# Swaps in a nanobody against a DUF2442 protein

The target is a DUF2442 domain-containing protein from Eubacterium.

Target sequence: MAKIRDVEAKYGYRLLIELDSGNVIYLNLADKVETVRFYDLKDVKLFDEVETDGYSIYWDYKRIVISLSEIFEITSIRHKEEMENKQNAI

Starting nanobody, numbered sequentially along the chain: QVQLQESGGGLVQAGGSLRLSCVASGRSVSNDIMVWFRQAPGKERKFVAAILGSDTEYAESVKGRFTISRDNAKNTVHLQMNSLKPEDTAVYYCHSYDERTGQEYWGKGTQVTVSS

All structures and outcomes here are computed predictions that have not been tested experimentally.

## D55->V

Seemingly, the D55->V variant has lower predicted affinity than its parent, the starting nanobody. D55, in CDR2, rests against target A2 and L19 while hydrogen bonding to target S21 and N23. Valine offers packing surface but has no polar atoms in its side chain, so losing those bonds is the likely cost. The variant has no reliable pose to confirm that, and D55 stays.

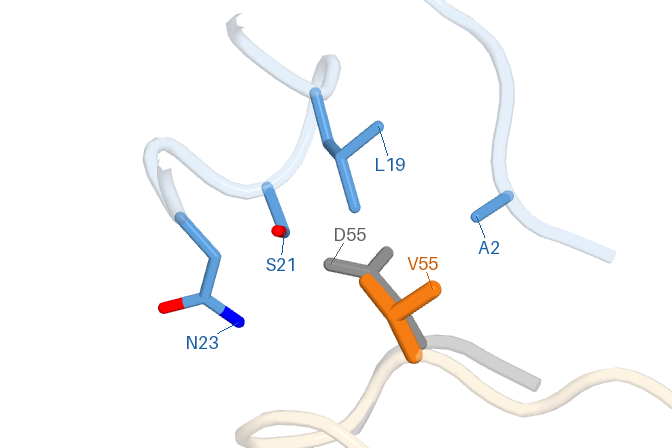
D55->V beside target A2, L19, S21 and N23, with the old side chain gray, the new one orange and target residues blue. Here and below, any dashes link polar atoms that lie close in one sampled model; the text counts only contacts that most of the models share.

## D55->T

For predicted binding, D55->T is strongly detrimental, and the nanobody cannot be placed with confidence. Threonine has a hydroxyl, but its short, branched side chain probably cannot reproduce the way the carboxylate meets target S21 and N23. Being polar is apparently not enough here.

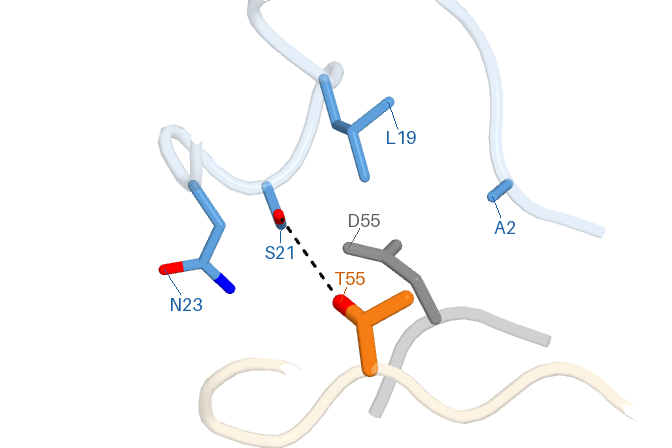
D55->T with target A2, L19, S21 and N23.

## L52->V

Here's what L52->V does to this binder: it lowers predicted affinity. In the parent, L52 of CDR2 lies against target N23 and I25, and its backbone hydrogen bonds to that same asparagine. Valine is a carbon shorter and branches next to the backbone, which may loosen the packing or disturb the bond. The variant's own contacts are uncertain, and the swap is dropped.

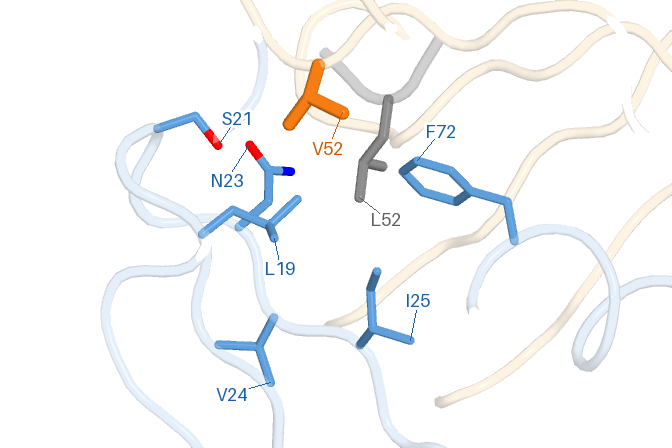
L52->V among target residues including N23, I25 and F72.

## E104->D

The E104->D variant appears to have higher predicted affinity than the parent. E104, in CDR3, lies along target R78 and forms a salt bridge with it. The shorter aspartate engages target H79 instead, packing against it and hydrogen bonding through both backbone and side chain. The charge is unchanged, so the gain presumably comes from reach and geometry. This variant becomes the parent.

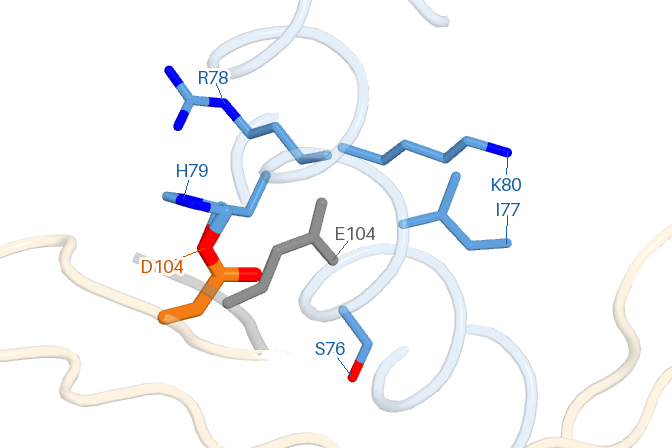
E104->D beside the target stretch from S76 to K80.

## D55->S/G102->S

For binding to the target, D55->S/G102->S is predicted to be highly detrimental, and no dependable pose emerges. Serine removes the carboxylate that bonds to target S21 and N23, while in CDR3 it replaces a flexible glycine that only grazes target H79. The earlier swaps make position 55 the natural suspect, but this pair does not separate the effects. Neither swap is kept.

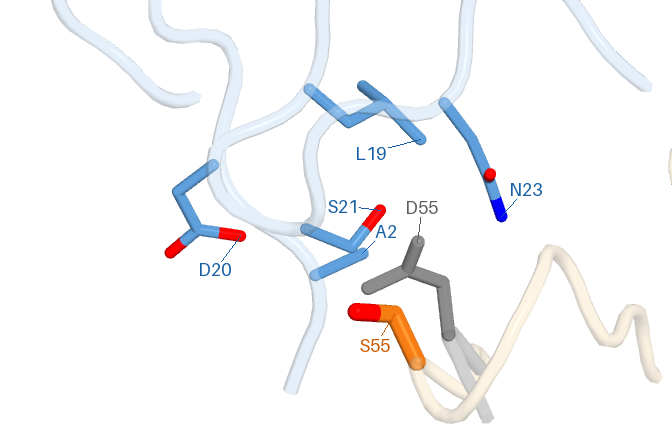
The D55->S swap with target A2, L19, D20, S21 and N23.

## L52->I

Here's what L52->I does: it sharply lowers computed affinity. The parent's L52 touches target N23 and hydrogen bonds to it through the backbone, whereas the variant has no trustworthy placement. Isoleucine matches leucine in size and greasiness, which points to shape. Like valine, it branches at the beta carbon, and that may crowd a backbone that has to approach the target closely.

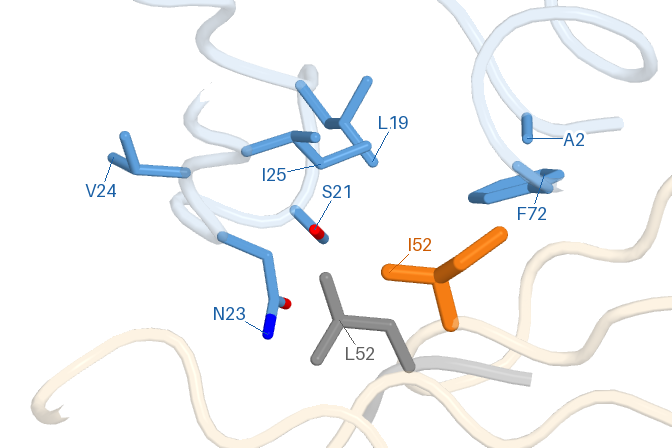
L52->I with nearby target residues including L19, N23, I25 and F72.

## E57->Y

Seemingly, the E57->Y variant's predicted affinity is far below the parent's. E57, in CDR2, packs against L68, S69 and F72 on a target helix and has no salt bridge there. A rigid aromatic ring may be too bulky for that space, although the pose is too uncertain to show a clash.

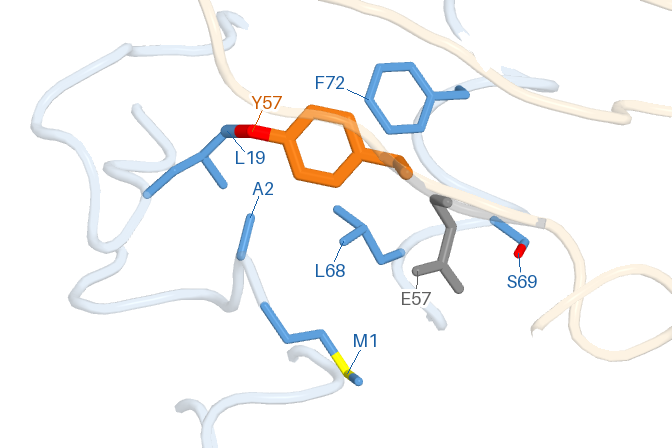
E57->Y near target A2, L19, L68, S69 and F72.

## E99->L/D104->E

For modelled binding, E99->L/D104->E is very detrimental, leaving no reliable pose. In the parent's CDR3, E99 lies against target I25 and Y26 and hydrogen bonds to the latter's backbone, which a leucine side chain cannot do. The other swap undoes the favorable aspartate that engages target H79. Both could contribute, so the loss cannot be assigned to either alone, and the parent stands.

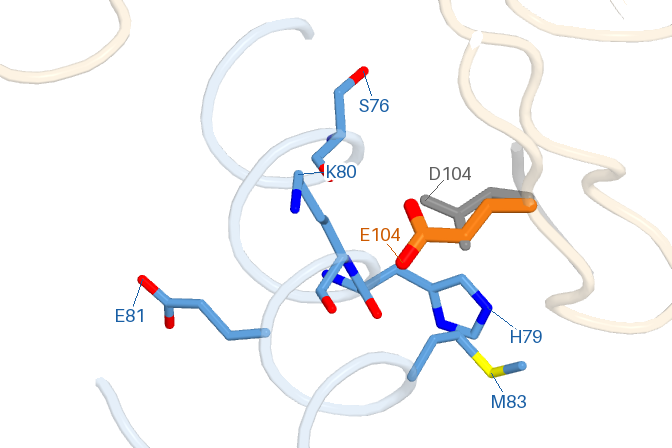
The D104->E swap with target S76, H79, K80, E81 and M83.

## I33->K

Here's what I33->K does to the nanobody: it greatly reduces predicted affinity. I33, in CDR1, makes a hydrophobic contact with target F72. Lysine would bring a charge to that spot, and shielding a charge from water without a partner is expensive. That remains an inference, since the variant cannot be placed reliably.

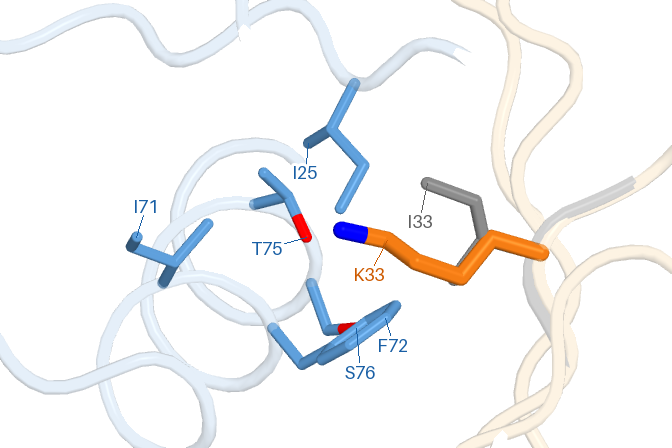
I33->K laid onto the parent's pose, with target I25, I71, F72, T75 and S76.

## E57->W

The E57->W variant's computed affinity looks much lower than the parent's, and its binding geometry is unresolved. Tryptophan puts an even larger ring system than tyrosine where glutamate meets target L68, S69 and F72. Together, the aromatic swaps suggest that hydrophobic neighbors do not guarantee room for a big side chain.

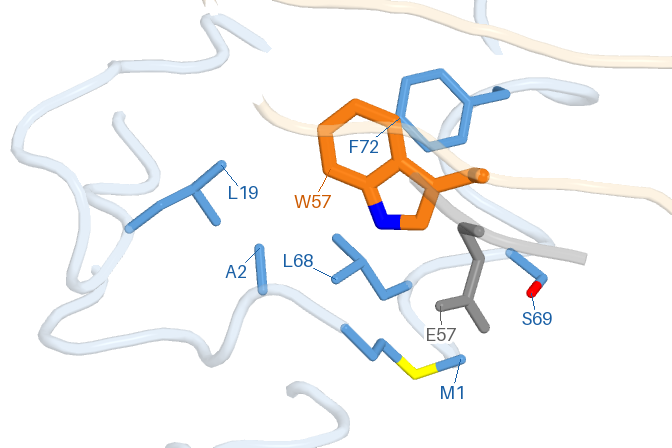
E57->W near target M1, A2, L19, L68, S69 and F72.

## G53->E

For binding, G53->E is predicted to be severely detrimental. G53, in CDR2, only brushes target N23, and the variant gives no dependable contacts to compare. The loop may need glycine's small size or backbone freedom to position its neighbors L52 and D55, so even a residue with little contact can matter.

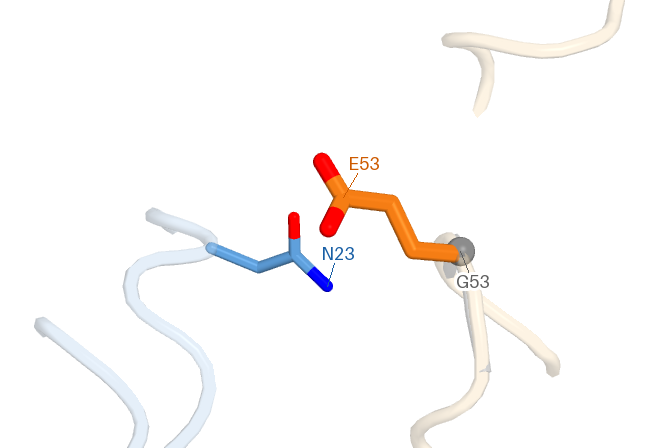
G53->E laid onto the parent's pose beside target N23.

## E99->Q

Here's what E99->Q does to this binder: it raises predicted affinity. Glutamine keeps the packing against target I25 and Y26 and the hydrogen bond to the Y26 backbone, and adds a bond to the backbone of target V24. An amide can both donate and accept hydrogen bonds, which plausibly suits the exposed backbone of a strand better than a carboxylate does. Binder framework residue R45 also picks up contact with target K80. The new parent carries Q99 and D104.

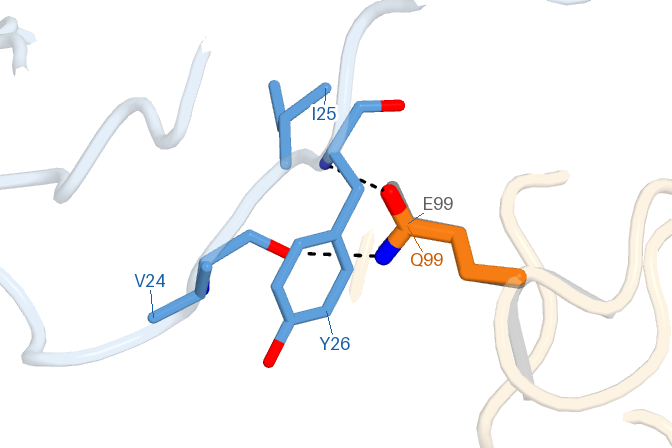
E99->Q against target V24, I25 and Y26.

## E57->V/G102->E

Seemingly, the E57->V/G102->E variant has higher modelled affinity than the parent. V57 covers target L68, S69 and F72 as glutamate does, but with a compact, uncharged side chain that may better suit this largely hydrophobic patch. E102 finds no lasting partner on the target.

Elsewhere, binder L52 gains contact with target F72 and binder Y97 with target S76, while binder F37 loses target S76 and binder D104 stops packing against target H79. This variant alone cannot show which swap helps. Both go into the new parent.

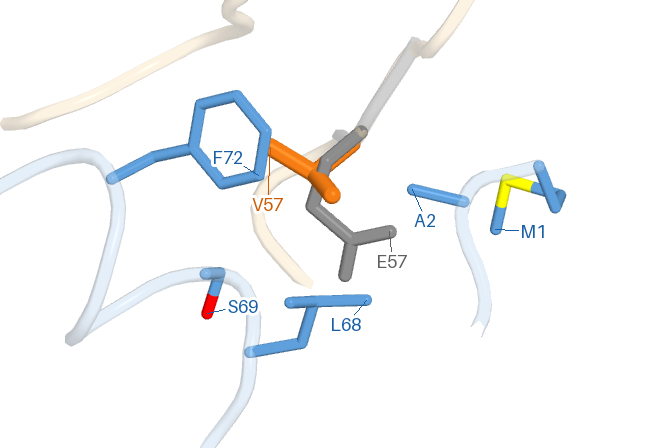
The E57->V swap with target M1, A2, L68, S69 and F72.

## A50->F

For predicted binding, A50->F is strongly detrimental. A50, in CDR2, touches target F72. Phenylalanine does too, but the nanobody shifts, and its L52 and V57 both lose that target ring. Binder F37 moves from target I77 to F72 and S76, and binder D104 regains target H79. The likely lesson is that alanine leaves room for target F72 to nestle among its neighbors, so A50 stays.

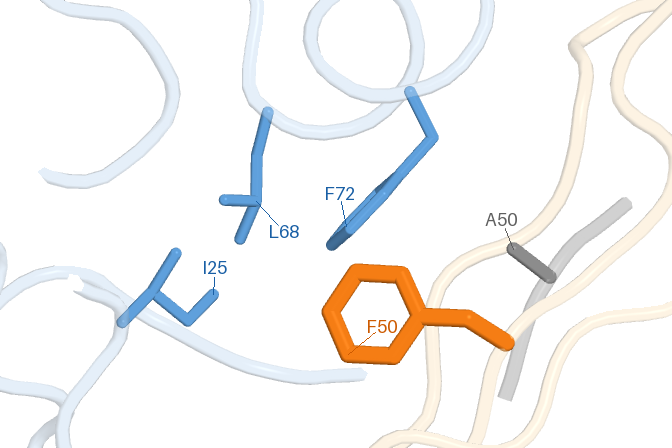
A50->F with target I25, L68 and F72.

## E102->G

Here's what E102->G does: it leaves predicted affinity about unchanged. The glutamate has no stable target contact, and the restored glycine just skims target R78. Because this variant retains V57, it indicates that E57->V accounts for the gain from the earlier pair. The parent keeps E102.

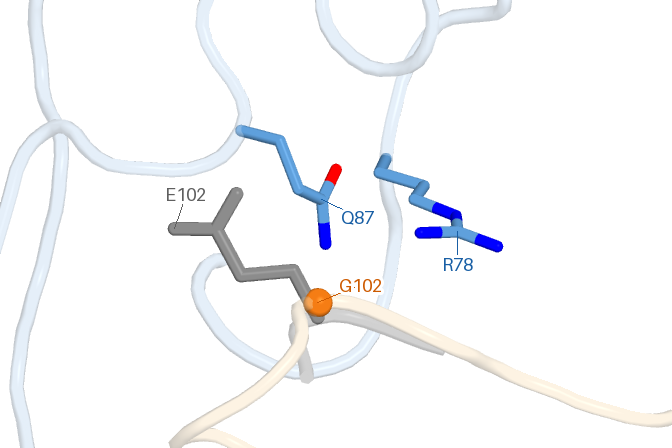
E102->G with target R78 and Q87.

## G53->F

The G53->F variant's predicted affinity appears lower than the parent's. The ring packs against target N23, which glycine hardly reaches, but binder L52 loses both its packing and its backbone hydrogen bond there. Binder Y97 also loses target S76. New contacts from binder F37 to target E73 and S76, and a salt bridge from binder E102 to target R14, evidently do not compensate. As with glutamate, a side chain at position 53 probably disturbs how CDR2 sits.

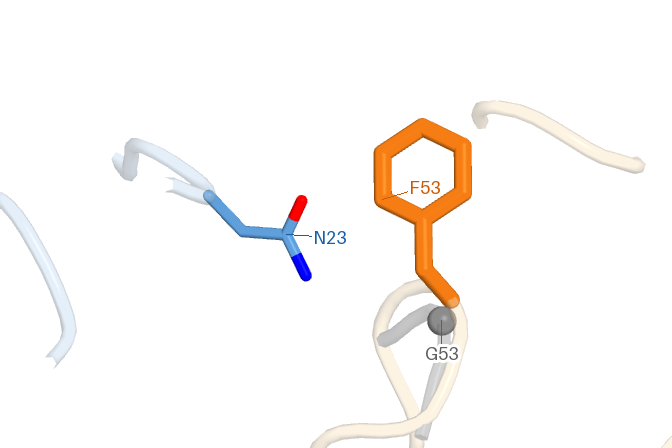
G53->F beside target N23.

## D104->H

For binding to the target, D104->H is predicted to be beneficial. In this parent, D104 makes only glancing contact with target S76, whereas histidine packs against target S76 and R78. Binder F37 trades target I77 for S76, and binder Y97 loses its contact with that serine. The polar ring probably covers this end of the target helix better than the acid, and a negative charge seems unnecessary. H104 is carried forward.

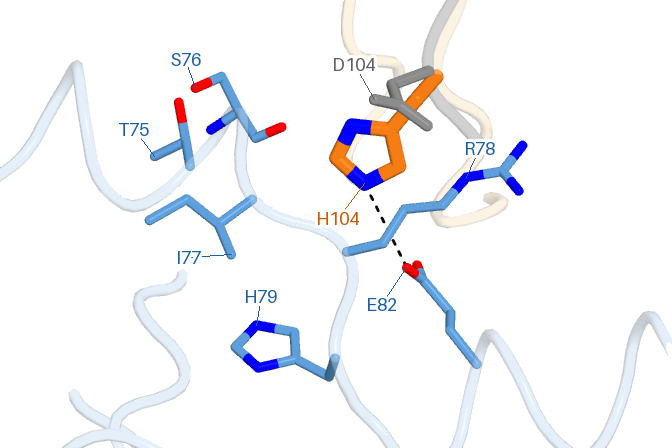
D104->H with target T75, S76, I77, R78, H79 and E82.

## V57->W

Here's what V57->W does to this binder: it cuts predicted affinity steeply. Tryptophan keeps target L68 and F72, gives up S69, and reaches across to target A2 and L19, where binder D55 sits. D55 loses target L19, and binder L52 loses target F72. Binder I33 moves from target T75 to I25, while binder E102 gains a salt bridge to target R14 and a hydrogen bond to target N28. The ring seems to win its contacts at its neighbors' expense, consistent with the earlier aromatic swaps here.

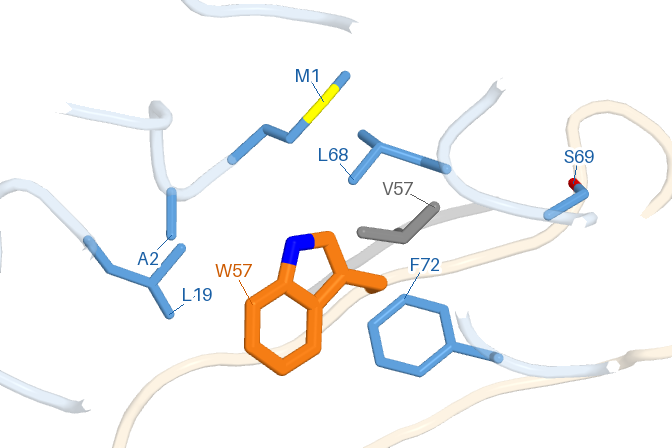
V57->W among target M1, A2, L19, L68, S69 and F72.

## The resulting design and what the target wants

The best design is E57->V/E99->Q/G102->E/E104->H relative to the start. It is predicted to bind far better than the starting nanobody, with a confidently modelled interface.

Final sequence: QVQLQESGGGLVQAGGSLRLSCVASGRSVSNDIMVWFRQAPGKERKFVAAILGSDTVYAESVKGRFTISRDNAKNTVHLQMNSLKPEDTAVYYCHSYDQRTEQHYWGKGTQVTVSS

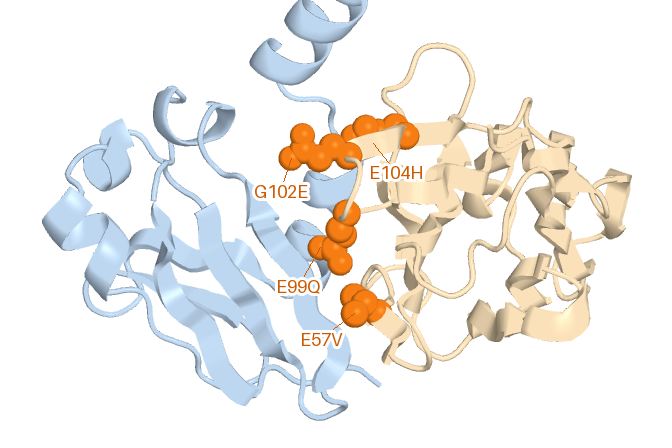
The whole final complex, with the target pale blue, the binder pale orange and the side chains that differ from the start as orange spheres.

The predictions favor a snug hydrophobic surround for target F72, built from binder I33, F47, A50, L52 and V57. Position 50 does better small, and position 57 compact and nonpolar. Aromatic rings at either position are disfavored, as is lysine at 33.

Near target A2, S21 and N23, they favor the original CDR2 residues: leucine at 52 over beta-branched alternatives, glycine at 53 and aspartate at 55. Binder T56 adds a backbone hydrogen bond to target A2, though no swap tests it.

In CDR3, they favor an amide at 99 to pair with the backbone of target V24 and Y26, and histidine at 104 against target S76 and R78. Binder F37, H95 and Y97, also untested, cover target T75 and S76, while position 102 accepts either glycine or glutamate. Throughout, the predictions favor swaps that refine an existing contact over added bulk that displaces CDR2.